A binder at this site on the beta-lactamase hydrolase-like protein phosphatase-like domain-containing protein from Azospirillum has to satisfy mixed chemistry: a strand edge with backbone groups available for hydrogen bonding, a nonpolar patch, and a border of charged and polar side chains. The binder examined here is a nanobody. All structures and binding effects are predicted by computation, and none has been measured.

Target sequence: MPTLSQIADGVYAAGQLHDEDLAELARQGVKVIVNNRPDGEEPGQPTAGHAAEVAAKHGMAYHYIPVGREGPTEQAVDQMAAVLKDAQGPLVAHCRSGARSTNIYQMARARLAGAR

Starting nanobody: QVQLVESGGGLVQPGGSLRLSCAASGSTISGKVMGWYRQAPGKQRELVAHIFTEVSSNYADSVKGRFTISRDNAKNTVYLQMNSLKPEDTAVYYCNEILQFSLSGGRLIPIGDGSWGQGTQVTVSS

Co-folded model of the target and the binder:
Amino acid sequence: MPTLSQIADGVYAAGQLHDEDLAELARQGVKVIVNNRPDGEEPGQPTAGHAAEVAAKHGMAYHYIPVGREGPTEQAVDQMAAVLKDAQGPLVAHCRSGARSTNIYQMARARLAGAR
Amino acid sequence: QVQLVESGGGLVQPGGSLRLSCAASGSTISGKVMGWYRQAPGKQRELVAHIFTEVSSNYADSVKGRFTISRDNAKNTVYLQMNSLKPEDTAVYYCNEILQFSLSGGRLIPIGDGSWGQGTQVTVSS
Repeated sequence: MPTLSQIADGVYAAGQLHDEDLAELARQGVKVIVNNRPDGEEPGQPTAGHAAEVAAKHGMAYHYIPVGREGPTEQAVDQMAAVLKDAQGPLVAHCRSGARSTNIYQMARARLAGAR
Repeated sequence: QVQLVESGGGLVQPGGSLRLSCAASGSTISGKVMGWYRQAPGKQRELVAHIFTEVSSNYADSVKGRFTISRDNAKNTVYLQMNSLKPEDTAVYYCNEILQFSLSGGRLIPIGDGSWGQGTQVTVSS
């Protein structure tokens, strides 16, 4: 079962999200979804395109910032940092288990702290 | 670390009302998921309500329609309004933050909590 864990005030990491999970997160007041899971990792995995439509239907901003098994690229870290800087409420970042999302979050936060 | 102090408990008759308060210090509750729990003598502690955001509240079936959880981030305080109290509601009530959830079938199920305070006793008796 996917878990959702607080990794900072207003920021959560989660495993794979499906349509019903996106609907529930919206009902709970989540404003931003970040998908860090590349399309096609497993059979039956929701595509980023489909999940973006579901998130939009429920009024949530959606960002696809894939992180492969070799870790986040510099571009992905920059994209994540930009999302974090602009986020206007509770944010959930997800991948398969939440581990990649936690990692790129930490790297993006470090970049924001260094950039001033 | 957030420190939490519960208050507002007491002795009430069946059908009565109480408002519990959970004052936080040491850290803000803003951005945290906060819950109210209760523990009756000889029973396990159970979650009765939690609030994910200022507008999203969740309740155990046994208290739904009777209890209302709310938060005031400016006062760093969480509340539990308890109406239509029953003898079965007799327990020590605690607040805590909820750090982890299971997502299953579109439901958020709390599975991890912070540190516990002393609680506040609620007794519903004739």

In the starting model, CDR3 residues L99, F101 and L103 pair backbone to backbone with target Q6, L4 and P2. CDR2 lies over target Y12 and R27 to V30, while CDR1 meets target D9, G10 and Y12. Each round mutates the parent, meaning the best nanobody so far.

Round 1 combines K32R, at a lysine salt-bridged to target D9, with S104D, at a serine resting on target M1. The variant scores level with the parent, which is retained. Both new side chains keep those contacts, suggesting some tolerance at each position, although binder N58 loses its hydrogen bond to target R27.

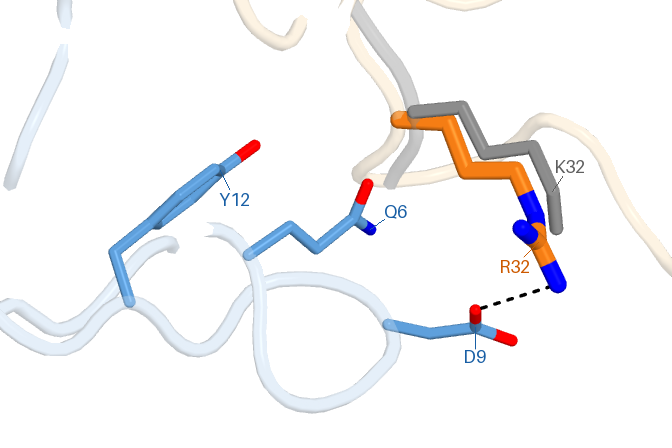
K32R beside target Q6, D9 and Y12, with the old side chain gray, the new one orange and target residues blue. The close-ups each come from a single predicted structure, whose polar contacts are dashed; the discussion ignores those that don't recur across predictions.

Round 2 introduces S57K, where the serine has no lasting target contact, and S104N, beside target M1. The variant underperforms severely in silico. It cannot be placed reliably on the target, so no contacts explain the loss.

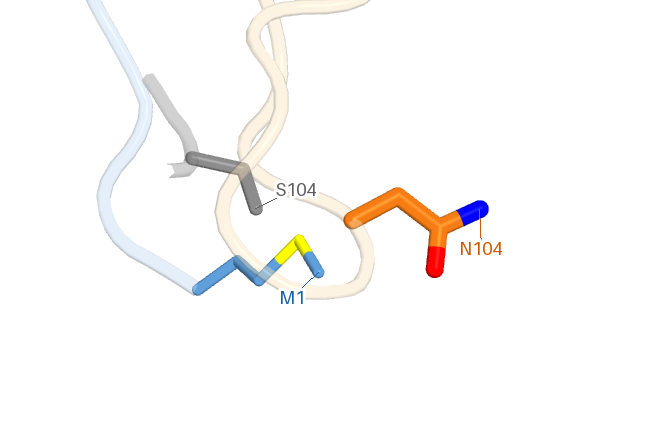
S104N near target M1, overlaid on the parent's pose.

Round 3 pairs T53S with L103Y. T53 hydrogen-bonds to the backbone of target Q28 and touches G29 and P90, while the L103 side chain lies against target L4 and D21. The pair scores far below the parent. Its binding mode is uncertain; tyrosine may be too bulky for the space beside target L4, but its effect is not isolated.

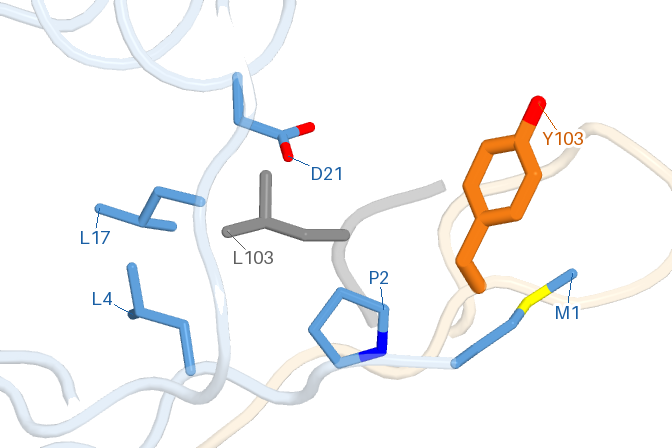
L103Y overlaid on the parent's pose, among target M1, P2, L4, L17 and D21.

In round 4, G105K and I111T alter residues that only graze target E20 and T3, respectively. Together they are predicted to destabilize the complex greatly. No dependable arrangement emerges, and such marginal contacts do not explain why. A change in CDR3 shape is one possibility.

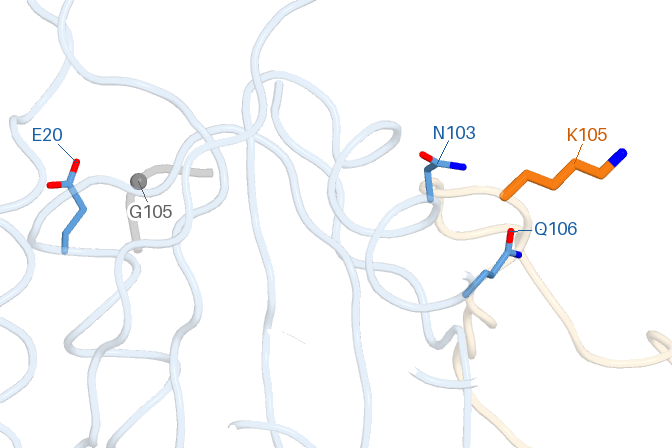
G105K on the parent's pose, with target E20, N103 and Q106.

Round 5 tests L99F, at the backbone pairing with target Q6, and G105E, near target E20. This variant scores far below the parent. Its placement is unresolved. With either charge at position 105 accompanying a large loss, the loop may need glycine's flexibility, though the partner mutations could be responsible.

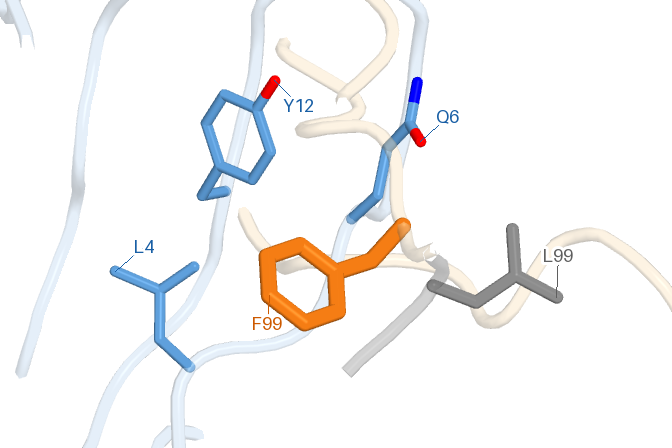
L99F on the parent's pose, beside target L4, Q6 and Y12.

Round 6 makes Q100L and S102L. Q100 lies against target S5 and hydrogen-bonds to it, while S102 brushes target M1, P2 and T3. In silico, the variant underperforms by a wide margin. No reliable contacts are available, but a leucine side chain cannot hydrogen-bond as glutamine does, which may contribute.

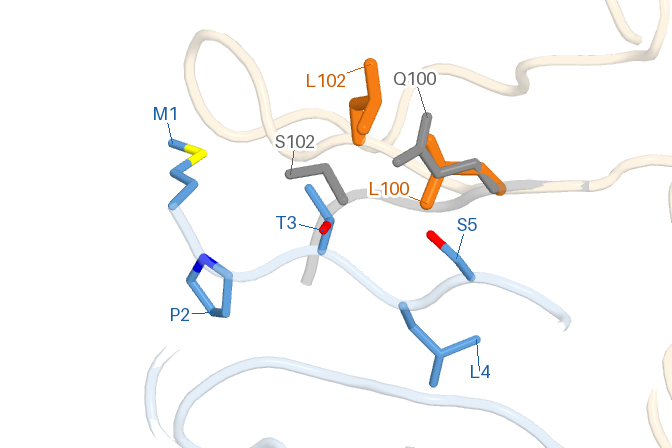
Q100L and S102L on the parent's pose, along target M1 to S5.

Round 7 joins S30R, at the fringe of target D9, with N58G, at an asparagine hydrogen-bonded to target R27 and Q28. The result scores below the parent. R30 still only skims D9, and G58 has no persistent contact, so the likely cost is polar bonds lost without replacement.

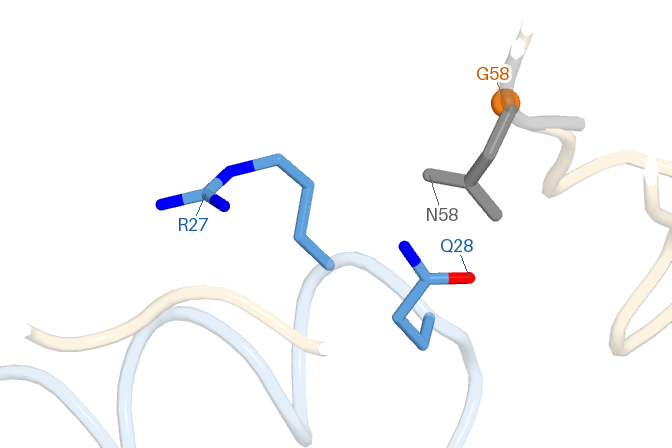
N58G opposite target R27 and Q28.

Round 8 replaces two aromatic rings through F52I and F101P. F52 covers target Y12, Q28 and V30, and F101 meets target L4 through both backbone and side chain. The mutations are predicted to destabilize the complex severely. The model settles on no clear pose. Both reduce nonpolar surface, and proline also lacks the backbone NH used in strand pairing, so either could be responsible.

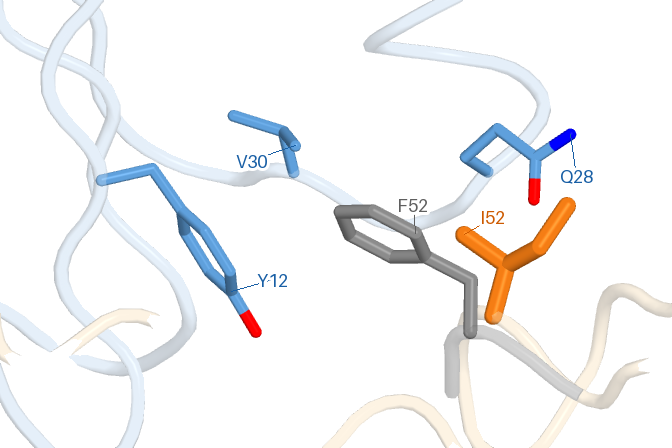
F52I on the parent's pose, facing target Y12, Q28 and V30.

Round 9 combines G31D, at a glycine whose backbone bonds to target G10 and Y12, with F101I, over target L4. The variant scores far below the parent. Its docking is uncertain. Repulsion between the new aspartate and target D9 is plausible, as is poorer packing without the ring.

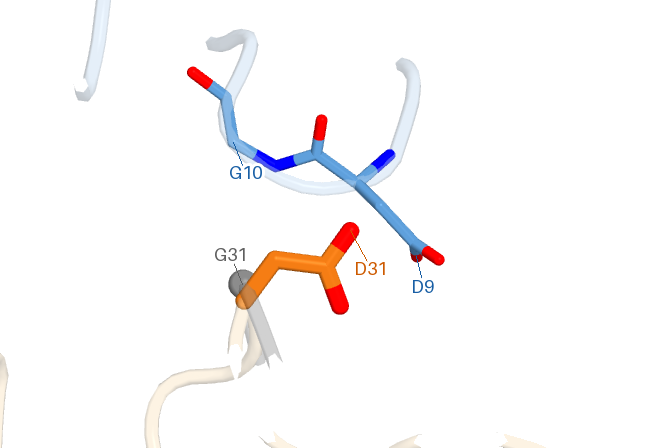
G31D on the parent's pose, next to target D9 and G10.

Round 10 makes L99R and L103I. The backbones of these leucines pair with target Q6 and P2, and L103 also leans on target L4 and D21. The mutations are predicted to stabilize the complex greatly, and the variant becomes the parent. Both pairings persist, and I103 now reaches target L17 and L25 as well. The backbone of binder G105 gains a hydrogen bond to target D21, while binder G31 and N58 lose theirs to target Y12 and R27. Isoleucine's branching appears to fit the target's leucine cluster better, although R99 may also contribute.

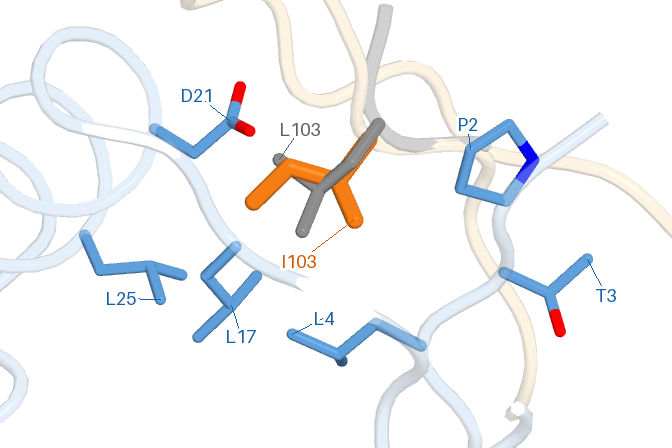
L103I among target P2, T3, L4, L17, D21 and L25.

Round 11 tests N58I, at the remaining hydrogen bond to target Q28, and R99P, at the pairing with target Q6. The variant falls far below the new parent in score. It has no trustworthy pose. Isoleucine lacks the side-chain amide and proline the backbone NH, so both interactions are probably at risk.

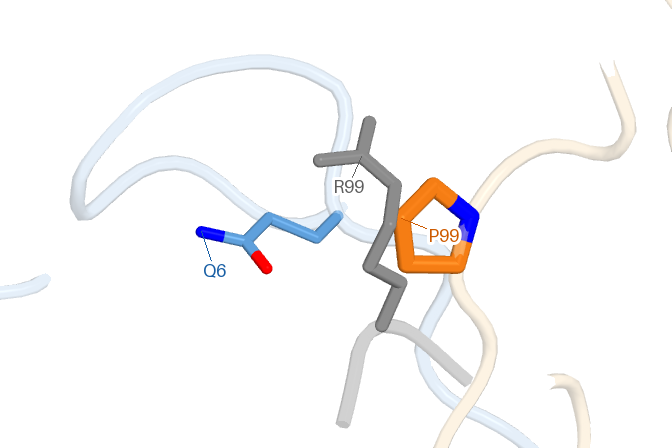
R99P beside target Q6.

Round 12 introduces G31S, at the backbone link to target G10, and F52A, over target Y12, Q28 and V30. This combination underperforms heavily in silico. Its contacts cannot be assigned. Alanine probably leaves the nonpolar patch uncovered, and a side chain at position 31 may strain CDR1.

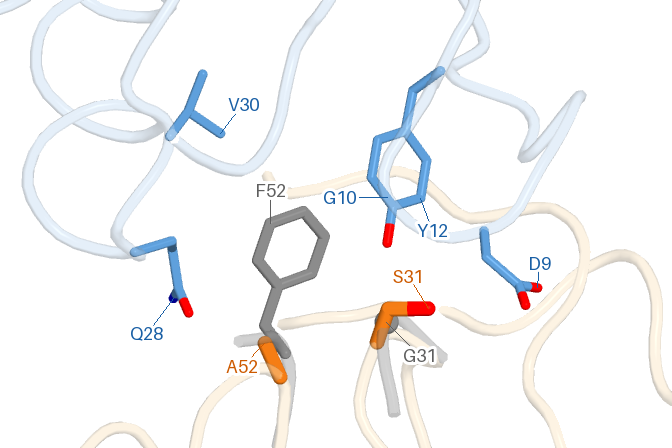
F52A and G31S on the parent's pose, with target D9, G10, Y12, Q28 and V30.

Round 13 pairs T53S with D113S. T53 bonds to the backbone of target Q28 and sits against Q28, G29 and P90, whereas D113 has no sustained target contact. The variant outperforms the parent in silico, and both mutations are carried forward. S53 keeps the hydrogen bond but sheds the packing, and S113 remains out of steady contact, so the contacts do not explain the gain. Serine's acceptance here does point toward L103Y as the problem in round 3.

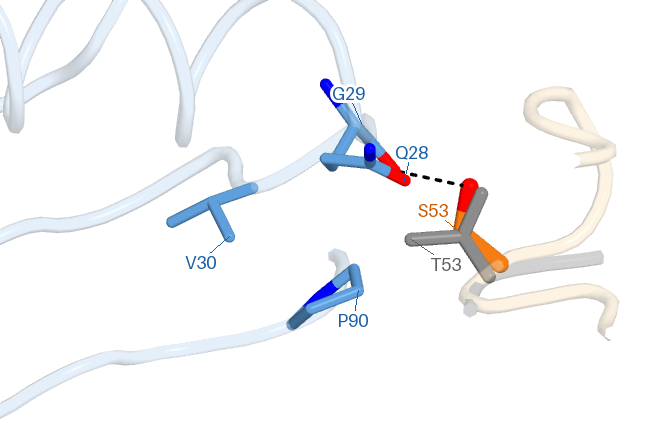
T53S near target Q28, G29, V30 and P90.

Round 14 makes K32R, at the salt bridge with target D9, and R99F, at the pairing with target Q6. The pair is predicted to destabilize the complex sharply. F99 keeps its backbone bond, but R32 loses the salt bridge and only grazes Q6 and D9. Binder S53 and N58 lose their bonds to target Q28, and binder I103 leaves target L17, although binder S56 and S104 gain contacts. Because K32R appears tolerated in round 1, phenylalanine or the combination is the likelier cause.

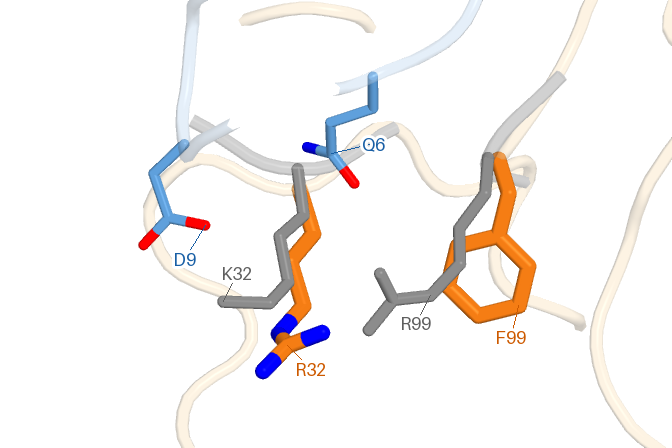
R99F and K32R with target Q6 and D9.

Round 15 shortens two side chains: S53G, at the hydrogen bond to target Q28, and I103A, against target L4, L17, D21 and L25. The variant scores far below the parent. No clear binding mode results. Glycine has no hydroxyl to offer, and alanine is probably too short to reach across the leucine cluster.

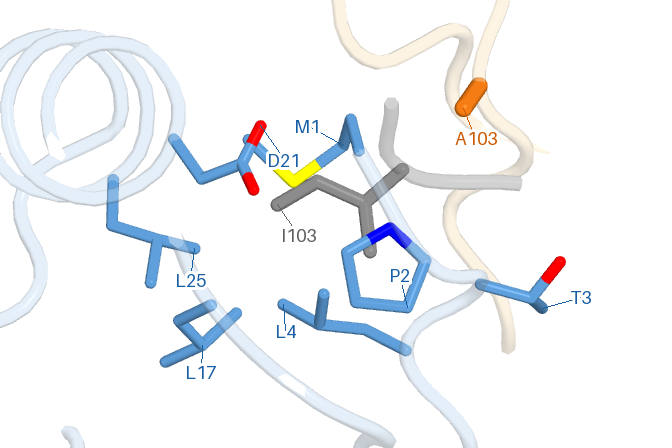
I103A with target M1 to L4, L17, D21 and L25.

Round 16 applies S53T, at the bond to target Q28, and S102T, at a serine lightly touching target M1 and P2. The variant underperforms in silico. T53 keeps its bond and meets target G29, T102 rests on target M1, and binder S56 bonds to the backbone of target R27. However, binder I103 loses its packing against target L4, which may outweigh these additions.

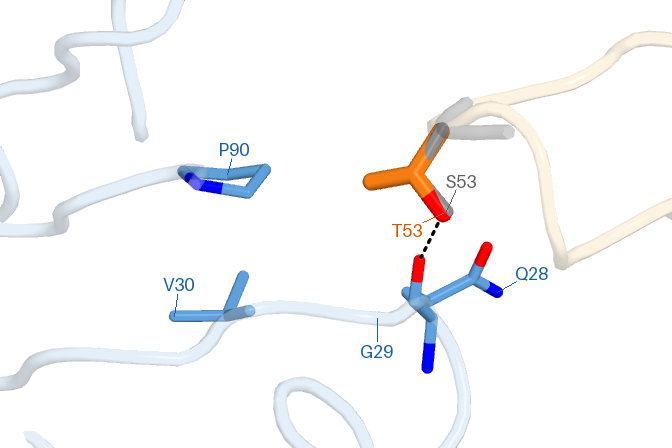
S53T near target Q28, G29, V30 and P90.

The best design is the round 13 variant, which carries T53S, L99R, L103I and D113S. It scores far above the starting nanobody, and its interface is modelled with confidence.

Final nanobody: QVQLVESGGGLVQPGGSLRLSCAASGSTISGKVMGWYRQAPGKQRELVAHIFSEVSSNYADSVKGRFTISRDNAKNTVYLQMNSLKPEDTAVYYCNEIRQFSISGGRLIPIGSGSWGQGTQVTVSS

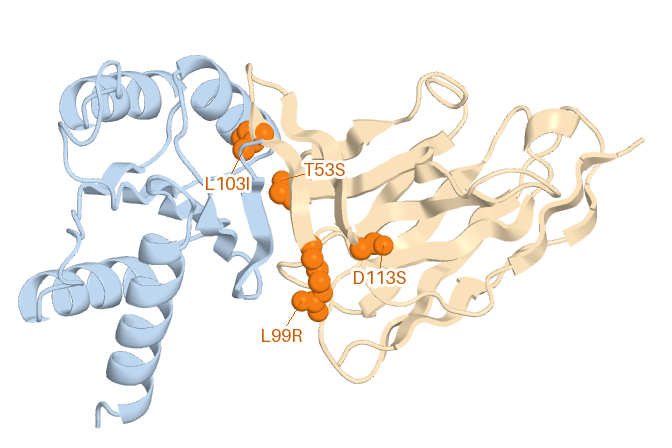
The final complex, with the target pale blue, the binder pale orange and side chains that differ from the start as orange spheres.

The predictions favor a CDR3 whose backbone at positions 99, 101 and 103 pairs with the target's strand edge. The preferred side chains are arginine at 99, glutamine at 100 for target S5, phenylalanine at 101 over target L4, and a branched aliphatic isoleucine at 103 for target L4, L17 and L25. In the other loops, they favor aromatic F52 over target Y12 and V30, small polar residues at 53, 56 and 58 around target Q28, and lysine at 32 facing target D9. Since every mutation is tested in a pair, these individual preferences remain inferences. With that limit, the predictions argue against proline in the paired strand, phenylalanine at 99, tyrosine or alanine at 103, removal of the rings at 52 and 101, and replacement of the glycines at 31 and 105.